# Side-chain changes in a nanobody directed at a putative pyridoxamine 5'-phosphate oxidase domain

The target is a Sphaerotilaceae protein containing a putative pyridoxamine 5'-phosphate oxidase domain, and the sequence used may cover only part of it.

Target sequence: MPRLPTDWTAHLESGVSHRLGGSHADGQPEICRGLAAQALPDGRVEVLLAANVADRLLDAVRENGRIAYVAAQPGSHRTLHVKGLDAEVFATTPAHGQLFERCRERFIARVEPYGFSRASIMAIWYDLDVHCLTGIRFTPCGAWDQTPGPGAGQAVELLR

The binder is a 123-residue nanobody (VHH), numbered sequentially rather than by an antibody scheme.

Starting nanobody: QVQLVETGGGLVQAGGSLRLSCAASGSTSGIEGMGWFRQAPGKEREFVATIVFFLNEAYYADSVKGRFTISRDNGKNMVYLQMHSLKPEDTAIYYCAADIILALRRVRKRDYWGQGTQVTVSS

Predicted starting complex, target first:
Amino acid sequence: MPRLPTDWTAHLESGVSHRLGGSHADGQPEICRGLAAQALPDGRVEVLLAANVADRLLDAVRENGRIAYVAAQPGSHRTLHVKGLDAEVFATTPAHGQLFERCRERFIARVEPYGFSRASIMAIWYDLDVHCLTGIRFTPCGAWDQTPGPGAGQAVELLR
Amino acid sequence: QVQLVETGGGLVQAGGSLRLSCAASGSTSGIEGMGWFRQAPGKEREFVATIVFFLNEAYYADSVKGRFTISRDNGKNMVYLQMHSLKPEDTAIYYCAADIILALRRVRKRDYWGQGTQVTVSS
């Protein structure tokens, strides 16, 4: 099973922003912010979302299994872009709630130095009902380092 | 608040070309994608093209693939729709739209729309 290199799997939990994109059969794209991510031991990537705002993206995933995922670290702008063709929607577990809490706290810690209070970060990025978490899980089929600079767009070699 | 202003519409003969522009102003930092929709008289508004910023990927309706190209200026506040091989059925009001996903409470439609620019393709 193809999987991300270890430094990129660590990136997913390091306090990054999460963004997802998909598209419908008619070509119309759907975009949504993610809340947390991890790589599983089998190499699949899981991204958690707030179900109450993700419904159109989830519908697109159910249509065709295609997903694009971008994880960017505040401050450094270190950025991973990953694509999947086998994406599926899944129901989260209490362990996913713990993942969300860890990712949230790490993101807050990275953003606070730029002049945001915890209260403002919670209002801007985490104004959601935590009872509404859902997940998208997929096998990476391609990945790119999109960190701004000379190496932007360089393919990340997936491990086998 | 975001304001979107479309320009570049007009009258053109079938087979001709036009380039539409959309300028975004105001609180633009939360925009994650911009695109074009169109509405012909008596028809519902339909998707034409969208560029998703964080993917740097363009998406097109089947009816315009190969004829229209959406692009974004490096300045980040301008989006263009280059239209070639125009047909009378492309006649419509073309609306710029912007998607914002920072606010998790947003309603499930496009957050911002321009006033539209008329494109008329004569035979």

The site centers on the target's strand residues from Arg19 to Arg33, together with Ala68, Val70, His81 and Lys83. Helices and loops around its Arg56 and Asp127 complete the surface. All structures and effects on binding described here are computational predictions, not measurements. Each design is built on, and compared with, the best one so far, called the working design.

## CDR3 and the contact with target Pro29

Design 1 combines L104Y and R110Y in CDR3 and is predicted to be beneficial. Binder Leu104 only grazes the target's Val53, Asp127 and Leu128, and Tyr104 finds no consistent partner in this model. Binder Arg110 lies near the target's Arg56, whereas Tyr110 is uncharged and brushes target Pro29. Binder Lys109 also gains a salt bridge to the target's Glu30, a hydrogen bond to its Pro29 backbone and packing against its Arg56. Relief of charge repulsion is a plausible explanation, although the two changes are not separated. Both are carried forward.

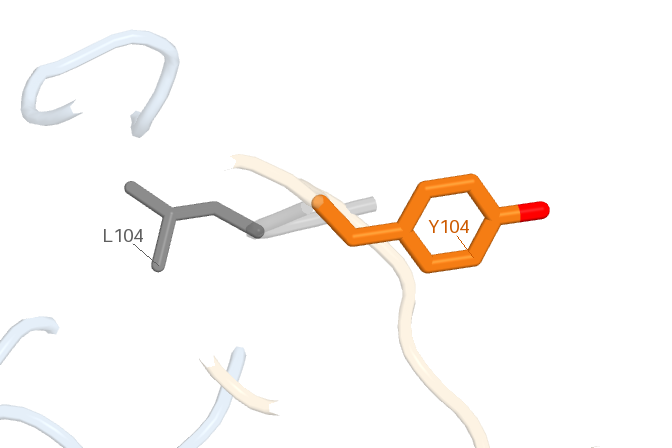
L104Y with the old binder laid onto the new pose, the old side chain gray and the new one orange; target residues, blue in close-ups, are too distant to be drawn here. These views use one predicted model apiece and draw its polar contacts as dashes; the text goes by what most predictions agree on, which may be fewer bonds.

Design 2, with T50V in CDR2 and L102W in CDR3, scores level with the working design. Valine resembles threonine in shape and keeps the packing on target Pro29. Tryptophan turns a marginal contact with target Ile124 into a fuller one, and binder Tyr104 reaches target Leu35. The added contact brings no net gain, and neither change is kept.

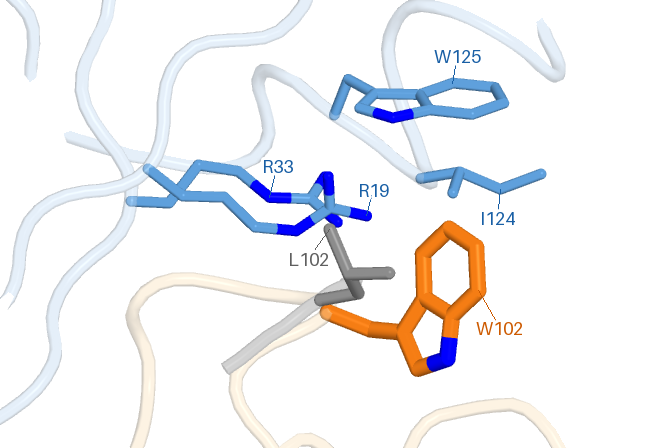
L102W beside the target's Arg19, Arg33, Ile124 and Trp125.

## CDR2 and the patch around target Val70

Design 3 pairs T50V with F54Y and scores far below the working design. Binder Thr50 normally rests on target Pro29, and Phe54 on the target's Arg19, Leu20, Ile31 and Val70, but this variant cannot be placed reliably. Because T50V is tolerated in design 2, suspicion falls on the tyrosine, whose hydroxyl may fit poorly in a largely nonpolar patch.

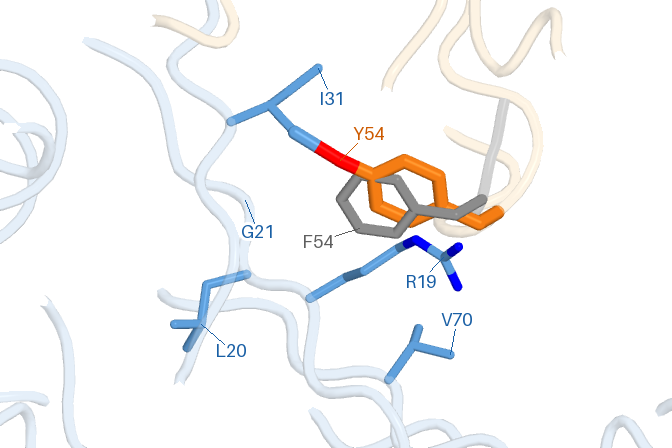
F54Y among the target's Arg19, Leu20, Gly21, Ile31 and Val70.

Design 4 carries F54W alone, which is expected to reduce affinity sharply. Tryptophan touches the same target residues as phenylalanine, so the contacts do not explain the loss. The larger ring may simply fit the space less well.

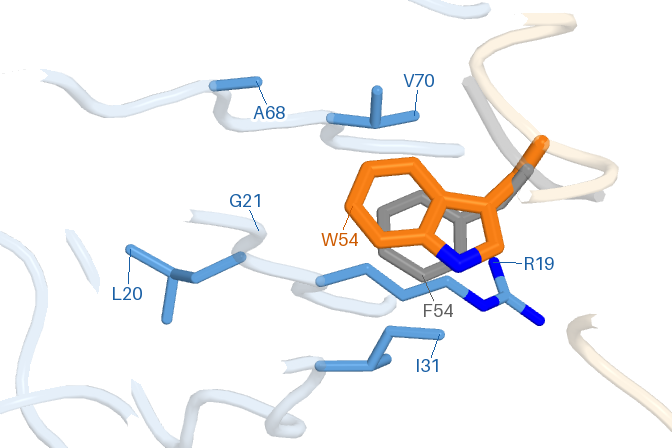
F54W with the target's Arg19, Leu20, Ile31, Ala68 and Val70.

In design 5, F54R and L102F together are computed to be strongly unfavorable. No dependable binding mode emerges to replace the packing of binder Phe54 or the light contact of Leu102 with target Ile124. Arginine would bring a positive charge onto nonpolar residues and close to the target's Arg19, making it the likelier cause. The working design remains design 1.

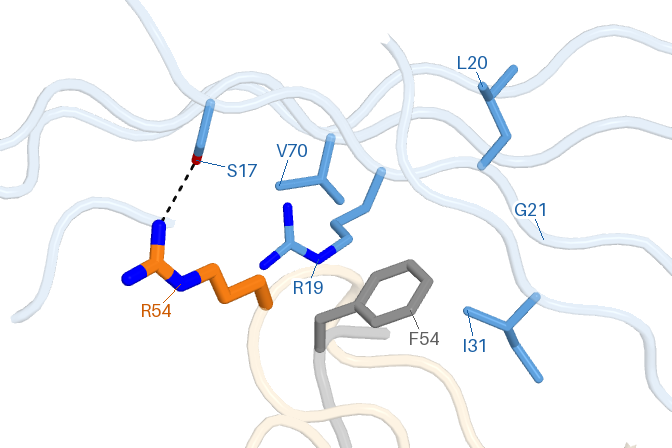
F54R near the target's Arg19, Leu20, Ile31 and Val70.

## Salt bridges and the strand at target Arg33

Design 6 introduces I101L and K109R in CDR3, a pair predicted to be neutral. Leucine keeps the packing of binder Ile101 on the target's Ile31, Cys32 and Arg33 and adds Arg19, though a backbone hydrogen bond to Arg33 disappears. Binder Arg109 retains the lysine's hydrogen bond to target Gln28 and salt bridge to Glu30. However, it loses the bond to the target's Pro29 backbone and sets its charge near Arg56. Gains and losses may cancel, and the pair is not adopted.

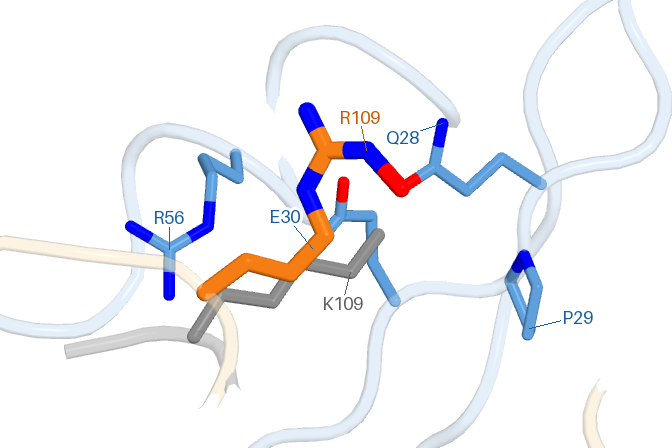
K109R alongside the target's Gln28, Pro29, Glu30 and Arg56.

For design 7, E57S in CDR2 and Y110L in CDR3 are predicted to be highly deleterious. Serine cannot reproduce the salt bridge from binder Glu57 to target Lys83, and leucine replaces a tyrosine that only skims target Pro29. The broken ion pair is the more obvious cost, but the variant's placement is uncertain and neither change is tested alone.

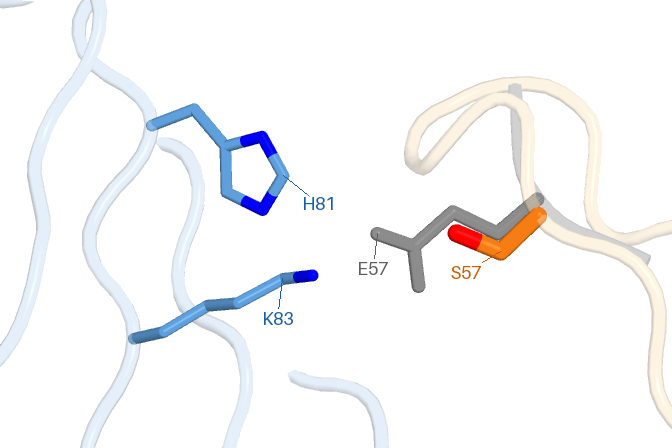
E57S opposite the target's His81 and Lys83.

Design 8 makes the single change I101L and scores above the working design. Leucine again extends the packing from the target's Ile31, Cys32 and Arg33 to its Arg19, this time preserving the backbone hydrogen bond to Arg33. Moving the side-chain branch farther from the backbone may improve the fit. The result also suggests that K109R offsets a benefit in design 6. This becomes the working design.

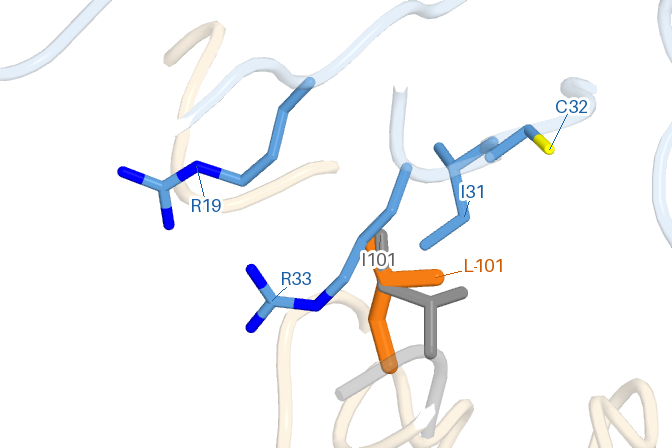
I101L against the target's Arg19, Ile31, Cys32 and Arg33.

## Aromatic positions in CDR2 and CDR3

Design 9, the CDR2 change Y59L, is computed to be very unfavorable. Binder Tyr59 lies against the target's Ser23 and Pro29, while the leucine variant yields no trustworthy complex. Aromatic rings stack well on proline, and a shorter, branched side chain probably cannot supply that flat surface.

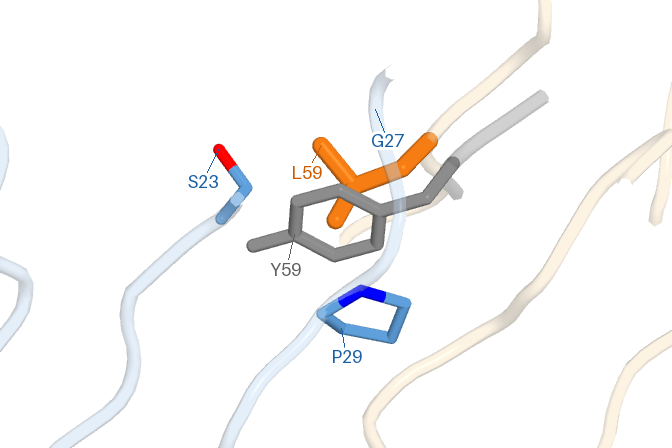
Y59L by the target's Ser23, Gly27 and Pro29.

With F54L and L55S, design 10 scores far below the working design. The changes remove the ring that covers the target's Leu20, Ile31 and Val70 and shrink the neighbor that packs on its Ala68 and His81. The binder's position is no longer well defined. Loss of nonpolar surface is a reasonable explanation, though its division between the two positions is unknown.

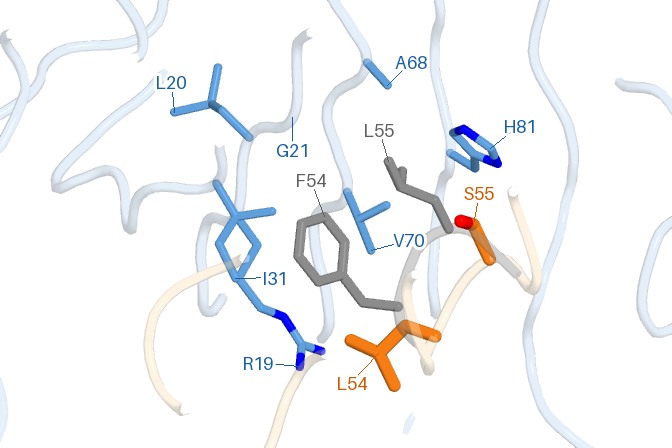
F54L and L55S, laid onto the earlier design's pose, with the target's Arg19, Leu20, Ile31, Ala68, Val70 and His81.

Design 11 contains Y104F and is predicted to be neutral. In the current working design, binder Tyr104 packs on the target's Arg33, Leu35 and Trp125 and hydrogen-bonds to its Gly34 backbone. Phenylalanine lacks the hydroxyl and instead lies against target Asp127. That exchange appears to cost little, and tyrosine stays.

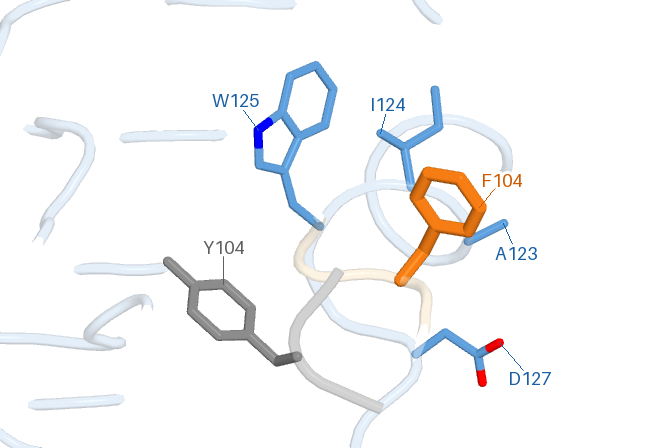
Y104F, with the old binder laid onto the new pose, near the target's Ala123, Ile124, Trp125 and Asp127.

Design 12 joins F54Y to L102W and is expected to reduce affinity greatly. Binder Phe54 packs closely in its patch and Leu102 just reaches the target's Arg33 and Ile124, but their replacements give no credible arrangement. L102W is tolerated in design 2, whereas both designs containing F54Y fall steeply, which again implicates the added hydroxyl.

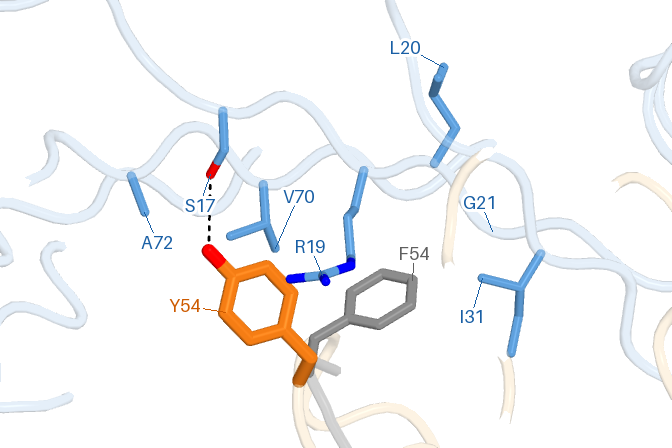
F54Y surrounded by the target's Arg19, Leu20, Ile31, Val70 and Ala72.

## CDR3 between target Arg33 and Arg56

Design 13, L101H, scores about the same as the working design. Histidine holds none of leucine's contacts with the target's Arg19, Ile31, Cys32 and Arg33, and binder Asp99 loses its packing on target Ile31. The contacts do not account for this tolerance, which cautions against crediting leucine's advantage over isoleucine to packing alone. Leucine is retained.

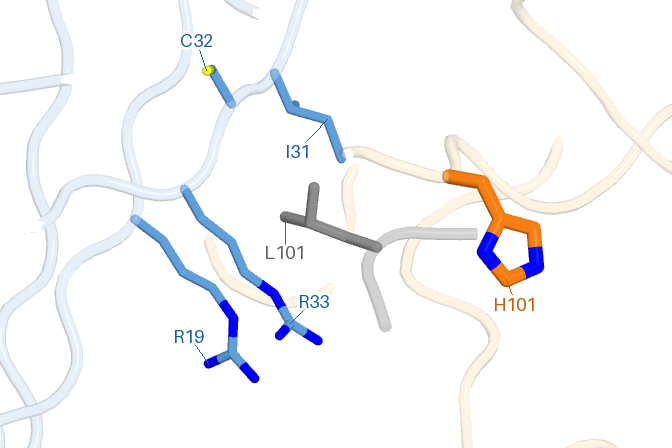
L101H next to the target's Arg19, Ile31, Cys32 and Arg33.

In design 14, I100T and V107R are together expected to enhance affinity. Neither isoleucine nor threonine at binder position 100 makes a persistent target contact. Binder Val107 scarcely reaches target Arg56, whereas Arg107 hydrogen-bonds to it through its own backbone. The gain may therefore reflect loop conformation more than the new charge, and cannot be assigned to either change. Both enter the working design.

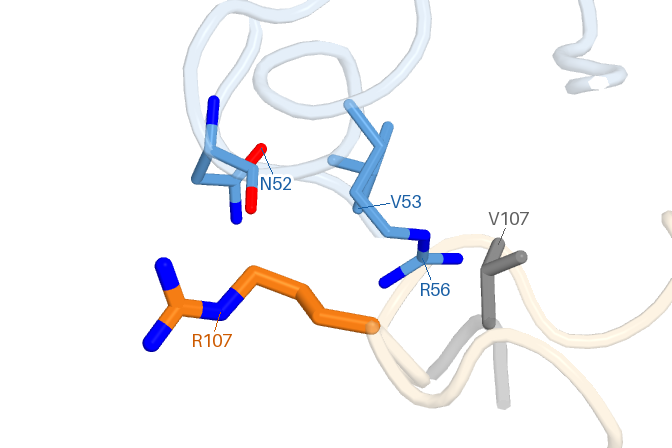
V107R near the target's Asn52, Val53 and Arg56.

Design 15 carries Y104S, which is predicted to be neutral. Binder Tyr104 here hydrogen-bonds to the target's Arg33 and packs on its Arg33, Trp125 and Leu128. Serine keeps none of these contacts, and the bond from binder Arg107 to target Arg56 also goes. Like Y104F, this suggests that position 104 contributes little, and it casts doubt on the Arg107 bond as the source of the preceding gain. The change is not kept.

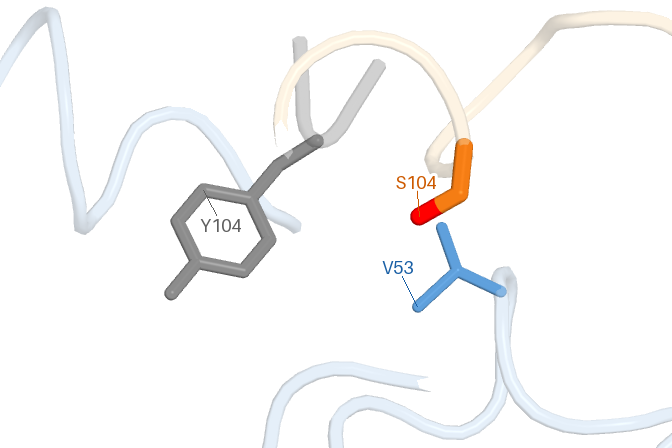
Y104S, with the old binder laid onto the new pose, beside the target's Val53.

## The interface as a whole

Design 14 is the best overall. It carries I100T, I101L, L104Y, V107R and R110Y, all in CDR3, and scores far above the starting nanobody, with a confidently predicted interface.

Final nanobody: QVQLVETGGGLVQAGGSLRLSCAASGSTSGIEGMGWFRQAPGKEREFVATIVFFLNEAYYADSVKGRFTISRDNGKNMVYLQMHSLKPEDTAIYYCAADTLLAYRRRRKYDYWGQGTQVTVSS

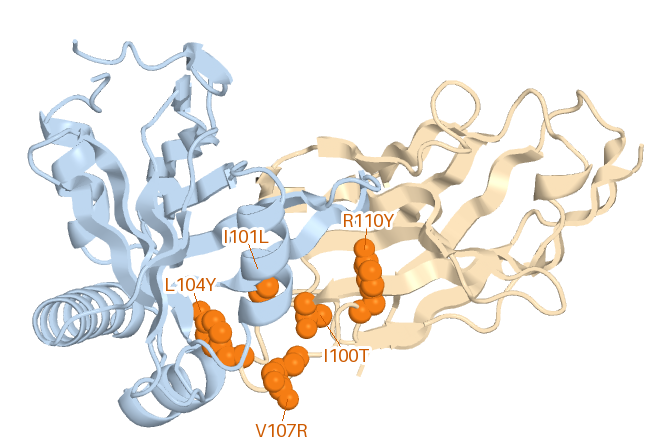
The final complex, with the target pale blue, the binder pale orange and the side chains that differ from the start shown as orange spheres.

The predictions favor a binder that preserves its CDR2 contacts. Position 54 is best left as phenylalanine against the target's Arg19, Leu20, Ile31 and Val70, and position 59 as tyrosine against target Pro29. On the weaker evidence of paired changes, the binder should also keep nonpolar Leu55 by target Ala68 and His81, and acidic Glu57 opposite target Lys83. Binder Phe47 on target Pro29 and the salt bridge from binder Glu32 to target Arg19 appear in both the starting and final models but are untested.

CDR3 offers more freedom. The predictions favor leucine over isoleucine at 101, lysine at 109 facing target Glu30, and the pairs Tyr104 with Tyr110 and Thr100 with Arg107, although positions 101 and 104 also accept quite different side chains. They argue against a larger or more polar residue at 54, removal of the ring at 59 and, more tentatively, a positive side chain at 110 crowding the target's Arg56.